The target was a CREG-like beta-barrel domain-containing protein from Oceanospirillales, possibly a single domain of it, with this sequence: MKKGELECEVRALLASQNLGLLSTYAPEGGDDKAAGFPFGSMVRFVIGQSEENKGMPIVMLSRIAEHSKHIALQNKVSLLVSGNVDTEKDAQQTARLTLLGEMEKLSLDTSPFQQDSEVYFQEFAETREYFQMLDFDFYRLKITKGRYIGGFARAHWLKAEQFA

The starting design was a minibinder of 78 residues: MSVKEITVKVDDINEENIKKAIKFLKKFRDSKQVRLTIEDENSSLDLLAHKAGDIYYIFDDDGLLPLVDEVDLTEEVN

Structure prediction before any mutation:
Amino acid sequence: MKKGELECEVRALLASQNLGLLSTYAPEGGDDKAAGFPFGSMVRFVIGQSEENKGMPIVMLSRIAEHSKHIALQNKVSLLVSGNVDTEKDAQQTARLTLLGEMEKLSLDTSPFQQDSEVYFQEFAETREYFQMLDFDFYRLKITKGRYIGGFARAHWLKAEQFA
Amino acid sequence: MSVKEITVKVDDINEENIKKAIKFLKKFRDSKQVRLTIEDENSSLDLLAHKAGDIYYIFDDDGLLPLVDEVDLTEEVN
Repeated sequence: MKKGELECEVRALLASQNLGLLSTYAPEGGDDKAAGFPFGSMVRFVIGQSEENKGMPIVMLSRIAEHSKHIALQNKVSLLVSGNVDTEKDAQQTARLTLLGEMEKLSLDTSPFQQDSEVYFQEFAETREYFQMLDFDFYRLKITKGRYIGGFARAHWLKAEQFA
Repeated sequence: MSVKEITVKVDDINEENIKKAIKFLKKFRDSKQVRLTIEDENSSLDLLAHKAGDIYYIFDDDGLLPLVDEVDLTEEVN
């Protein structure tokens, strides 16, 4: 693969998708029913546009959701993003990306928050009212590394700087 | 942040019992956020109640934030 083509494919996948599988970890020793196991949940995301958060997924989460309780205790997560699956035959050729990193709450009243929350609200217009009225928080996924599987199942590990 | 967590056990999760359980939120009106779990023997419905003004907005415990009901706290006296 030519230099830069991998990064372009990965950016294109992330730009074309707004739904991902978030995997959080429920620590042992609590009363969480998922204690000791990874927990999967679907989340909507956009890609941050601020200089600080460029290329990182941005999500809005309820403070009392199961995945938020996990993140508050241990914030290393994965986000799986898949391309569209058209048929059984095409499923084997579907691009997939696993992002590994840490969920970090965006600080209110900052330029990155204002810029990146606006990207989210433009994509998911109803959520603007929810955020204004209710106690929801924005997070970035601070990417540590990623694993991209493109067409014909070749895997590529990417460093954090390749997503910016 | 102070979060109330409430579990309501029912014989069966159905429309009638869900509505009854949701009305229990009126007893917790001084909490801004309530996690309400409705359980029968083999299943549960997990709800996230967020208050703005005199209304709880109720979501499934799902990252897609599906709004499923609202409870108006001003109407319980009638």

The site spanned a target loop containing Ile64 and Ala65, a second stretch from Tyr130 to Phe136, and a strand carrying Met42, Val43 and Arg44. It offered both nonpolar side chains and charged ones, including Lys33, Glu66, Lys69 and Asp135. The binder met it with the face of a beta sheet and the adjoining loops. Every structure and outcome described here was computed, and none was measured. Each round altered the working design, the best one found up to that point, and was judged against it.

Round 1 introduced D30G, which the calculation disfavored. Neither aspartate nor glycine at this binder loop position kept a steady contact with the target. Elsewhere, the binder's Glu39 lost its salt bridge to target Lys33 and its Asp61 lost a hydrogen bond to the backbone of target Glu66, although new packing also appeared. Glycine may have loosened the loop, but the contacts gave no direct explanation.

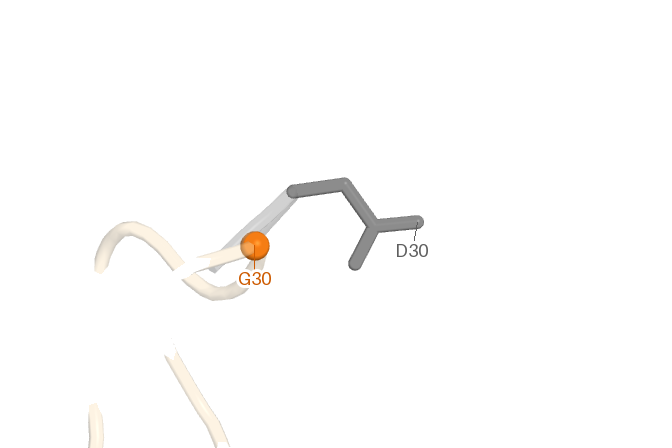
The D30G substitution, with no target residue near enough to draw; in the close-ups, the old side chain is gray, the new one orange and target residues blue. Only one of the repeated predictions is pictured each time, with dashes for its possible hydrogen bonds; only those that persist from model to model count as bonds in the text.

In round 2, L48D was expected to hurt binding severely. Leu48, on the binder's third strand, had rested against Ile64 and Ala65 of the target, whereas the aspartate variant could not be placed reliably. A carboxylate pays heavily for leaving water, and these nonpolar neighbors probably offered nothing in return.

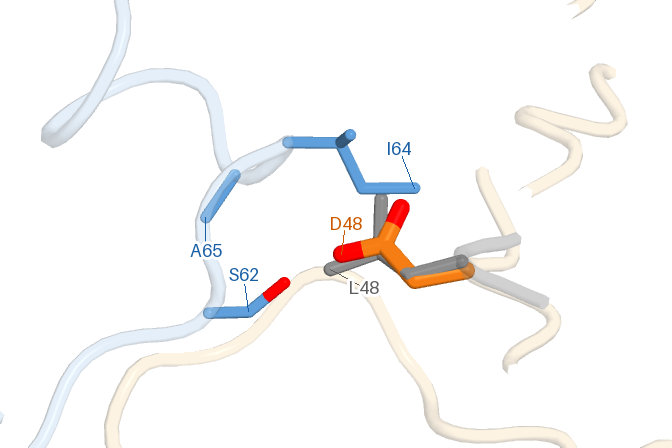
L48D beside target Ser62, Ile64 and Ala65.

Round 3 tested M1R at the binder's amino terminus, and the calculation disfavored it. The methionine had made no lasting target contact, yet with arginine the binding arrangement became uncertain. Repulsion from the nearby target Arg63 was a possible cause, though no contact demonstrated it.

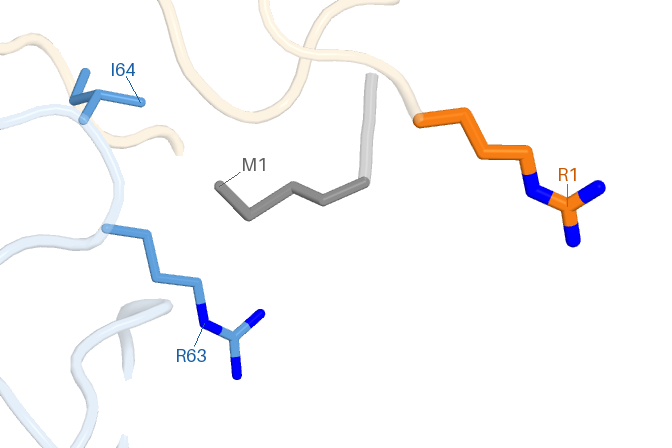
The M1R variant laid onto the earlier design's pose, with target Arg63 and Ile64.

The substitution in round 4, A52H, was expected to hurt. Ala52, on the binder's third strand, had lain against target Met133. Histidine kept that contact and added a hydrogen bond to the Met133 backbone. However, the binder's Gly63 lost its backbone hydrogen bond to target Met42, with binder Asp62 bonding there instead, and binder Asp61 lost its bond to target Glu66. The larger ring may have shifted the binder enough to outweigh the local gain.

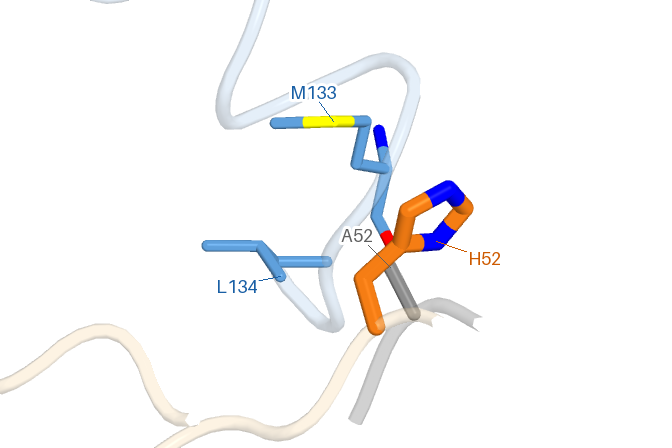
A52H with target Met133 and Leu134.

Round 5 brought A49I, which was strongly disfavored by the calculation. Ala49, also on the binder's third strand, had only grazed target Ile64, and the variant had no dependable placement. Side chains alternate sides along a strand, so this one probably pointed away from the interface, where isoleucine could have crowded the binder's own core.

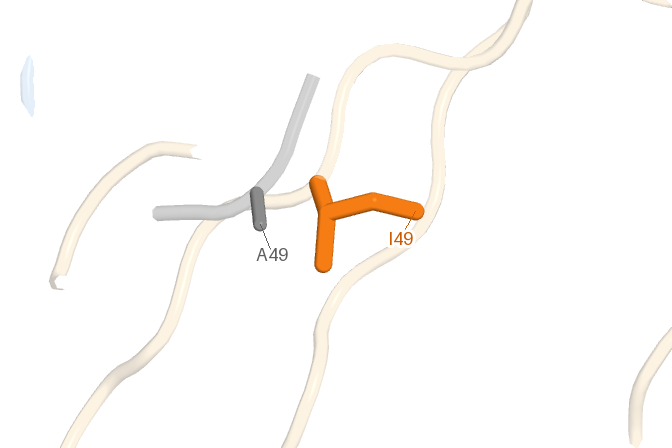
A49I, with no target residue close enough to appear.

Round 6 combined L48E, L64M and L65I, a set expected to hurt greatly. The binder's Leu48 had covered target Ile64 and Ala65, its loop residue Leu64 had lain along target Met42, Val43 and Arg44, and its Leu65 had met target Phe136. No trustworthy complex emerged for the variant. A carboxylate at position 48 recalled round 2, but the effects of the three substitutions could not be separated.

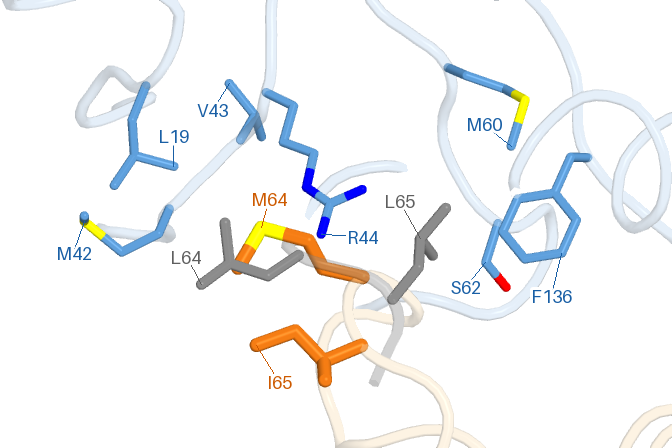
L64M and L65I amid target Leu19, Met42, Val43, Arg44, Met60, Ser62 and Phe136.

Q33K, R35K and A52G, made together in round 7, were heavily disfavored by the calculation. On the binder's second strand, Gln33 had touched target Ile64 and hydrogen-bonded to target Asp135, while Arg35 had bonded to the Ile64 backbone and formed a salt bridge with target Glu66. The variant's position on the target was unresolved. Lysine lacks the bonding geometry of an amide or a guanidinium group, and glycine removed the methyl group that met target Met133, so any of the three might have contributed.

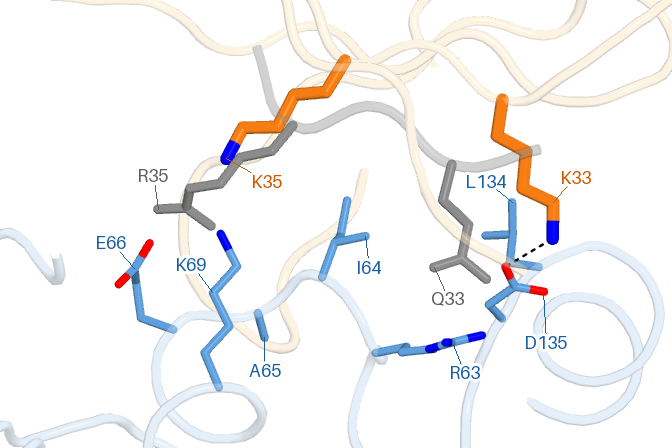
Q33K and R35K with target Arg63 through Glu66, Lys69, Leu134 and Asp135.

Round 8 joined E5P, R35F and L65M, and the combination was expected to hurt. Proline on the binder's first strand removed the salt bridge from Glu5 to target Lys69. Phenylalanine gave up the polar bonds of binder Arg35 and only brushed target Ile64, Glu66 and Lys69. Methionine at binder position 65 kept target Phe136 and also reached target Met60. The polar losses plausibly outweighed this extra packing, although no substitution was isolated.

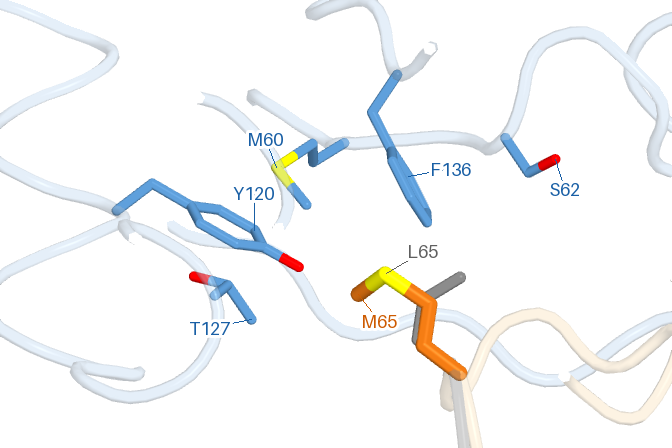
L65M among target Met60, Ser62, Tyr120, Thr127 and Phe136.

In round 9, the calculation strongly disfavored K51E. Lys51, on the binder's third strand, had made only glancing contact with target Met133 and Leu134, yet the charge reversal left no reliable binding arrangement. Those faint contacts did not explain so large an effect.

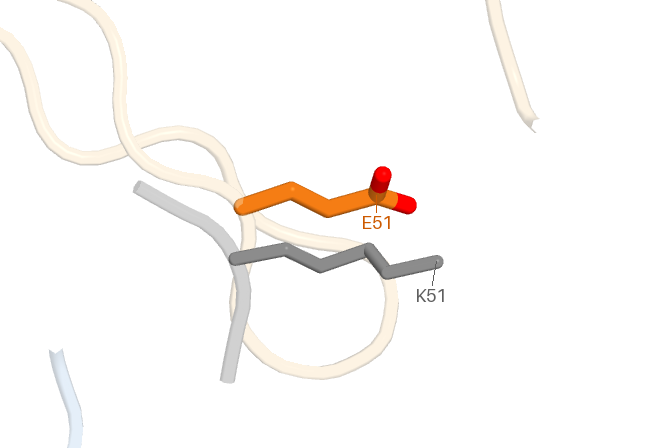
K51E, with no target residue within drawing range.

Round 10 introduced D60P, P66E and V77E, which together were strongly favored by the calculation. The binder's loop residue Pro66 had made no steady contact, but glutamate there formed a salt bridge with target Arg44. Binder Gly63 gained a backbone hydrogen bond to the same arginine, and binder Arg35 and His50 added packing against target Ile64 and Asp135, respectively, while binder Leu64 lost touch with target Val43. Binder positions 60, on the fourth strand, and 77, near the carboxyl terminus, had no steady target contact before or after.

The new charge pair was the most visible explanation, but moving a proline could also have set the loop in a better shape for pairing with the target strand. Credit therefore belonged to the group, and all three substitutions were carried into the new working design.

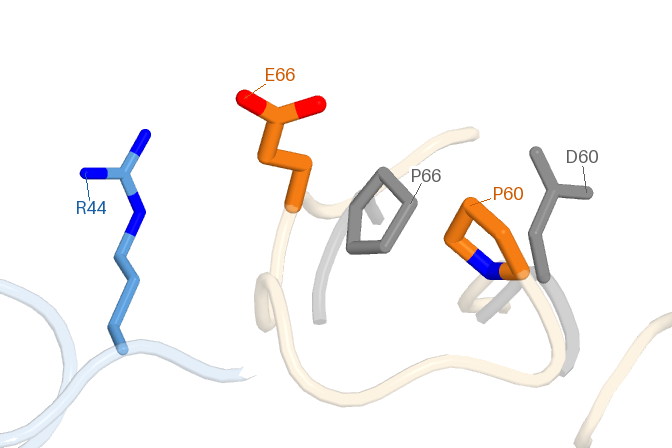
P66E and D60P with target Arg44.

Round 11 tried L48I, which was expected to hurt. Isoleucine still touched target Ile64 but no longer reached target Ala65, and the binder's Arg35 and His50 also lost their packing against Ile64. The two side chains are equally large, but isoleucine branches closer to the backbone. Taken with round 2, this suggested that the position needed leucine's shape as well as its nonpolar character.

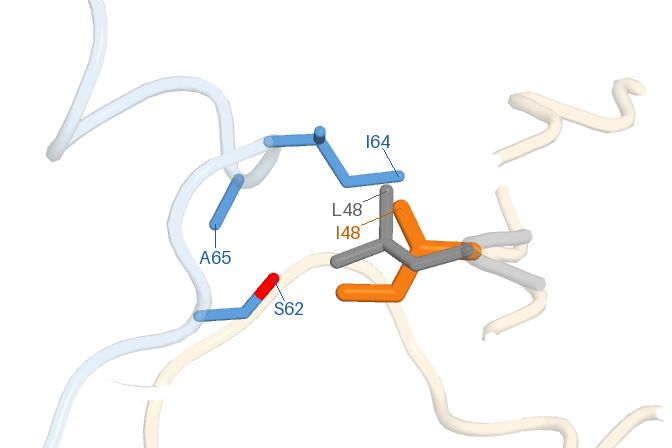
L48I next to target Ser62, Ile64 and Ala65.

F59Y, in round 12, was sharply disfavored by the calculation. On the binder's fourth strand, both rings lay against target Tyr130, Leu134 and Phe136, but with tyrosine the binder's His50 lost contact with Phe136. The added hydroxyl made no hydrogen bond to the target, and burying it unpaired may have been costly.

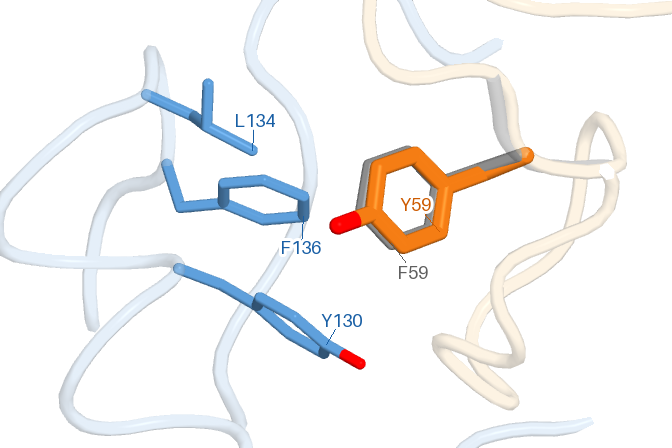
F59Y against target Tyr130, Leu134 and Phe136.

Round 13 combined H50S, F59Y and L64I, and these were expected to hurt, though less than F59Y alone. His50, on the binder's third strand, had hydrogen-bonded to target Ser62 and touched target Ile64, Leu134, Asp135 and Phe136. Serine retained only Leu134. The binder's Tyr59 now bonded to Ser62 and stayed against Phe136, but left Tyr130 and Leu134, while isoleucine at binder position 64 kept target Met42. Binder Gln33 also lost its bond to target Asp135. The smaller serine may have let the tyrosine hydroxyl find a partner, without making up for the lost packing.

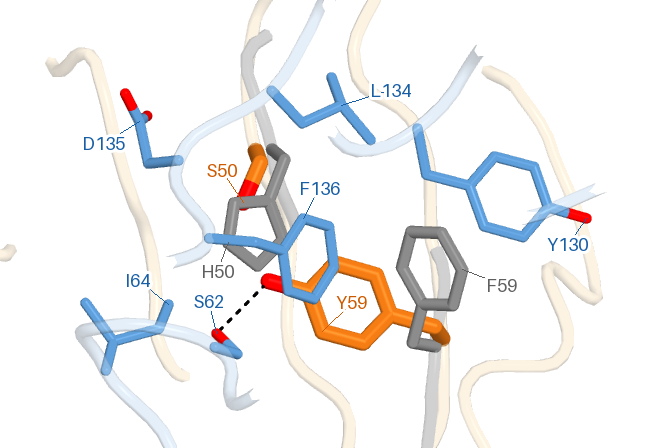
H50S and F59Y with target Ser62, Ile64, Tyr130, Leu134, Asp135 and Phe136.

Round 14 made the substitution Q33N, and the calculation favored it. Asparagine, one methylene shorter than glutamine, kept the hydrogen bond to target Asp135 and the contact with target Ile64, though it no longer packed against Asp135. The binder's Met1 also settled against target Arg63 and Asp135. The shorter amide may have held the same bond with less flexibility while leaving room for the terminus. This variant became the working design.

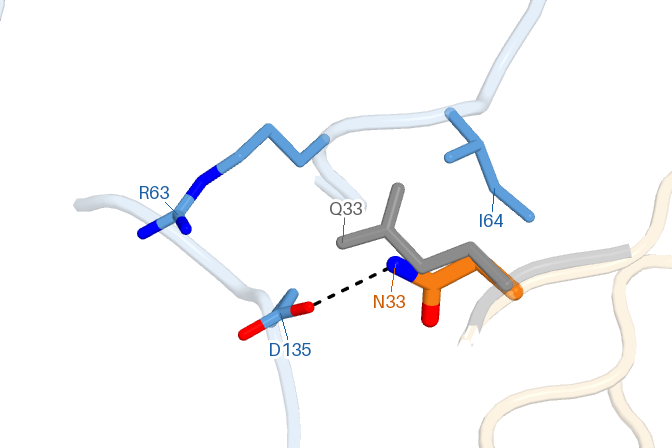
Q33N near target Arg63, Ile64 and Asp135.

In round 15, E39V, D62S and L65W together were expected to hurt substantially. Valine on the binder's second strand abolished the salt bridge to target Lys33, while serine at binder position 62, like aspartate, only skimmed target Met42 and His67. The binder's Leu65 by now sat among target Met60, Tyr120, Thr127 and Phe136. Tryptophan kept these neighbors and added hydrogen bonds to Tyr120 and the Met60 backbone. The lost charge pair or strain from the bulky ring might have outweighed those bonds, but the round could not distinguish them.

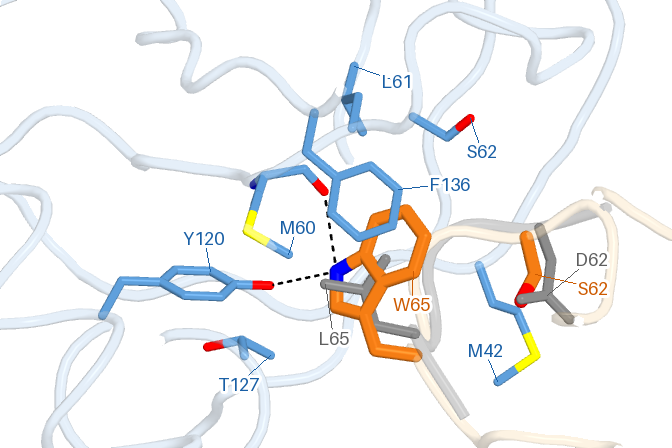
L65W and D62S with target Met42, Met60, Leu61, Ser62, Tyr120, Thr127 and Phe136.

The best design overall came from round 14 and carried Q33N, D60P, P66E and V77E. The calculation favored it strongly over the start and modelled its interface with confidence. Its sequence was: MSVKEITVKVDDINEENIKKAIKFLKKFRDSKNVRLTIEDENSSLDLLAHKAGDIYYIFPDDGLLELVDEVDLTEEEN

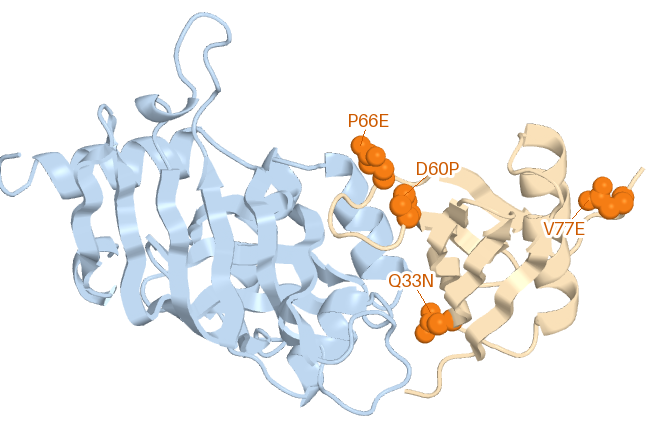
The final complex, with the target pale blue, the binder pale orange and the side chains that differ from the start as orange spheres.

For this target, the predictions favored a closely fitted, largely nonpolar center. On the binder, that meant Leu48 against target Ile64 and Ala65, Phe59 against target Tyr130, Leu134 and Phe136, and a small Ala52 beside target Met133. The best design also kept His50, bonded to target Ser62, and Leu64 and Leu65, against target Met42 and Phe136, although these were changed only in combinations.

Around that center, the predictions favored matched polar partners: a short amide at binder position 33 for target Asp135, and a loop in which binder Gly63 paired with the backbone of target Met42 and Arg44 while binder Glu66 met the Arg44 side chain. The binder's Glu5, Lys32, Arg35 and Glu39 supplied salt bridges to the target's Lys69, Asp135, Glu66 and Lys33, respectively. The calculation disfavored a negative charge or early branching at binder position 48, added bulk at 49 or 52, and a hydroxyl on the ring at 59. It also disfavored M1R, D30G and K51E, so a residue with little target contact was not necessarily free to change.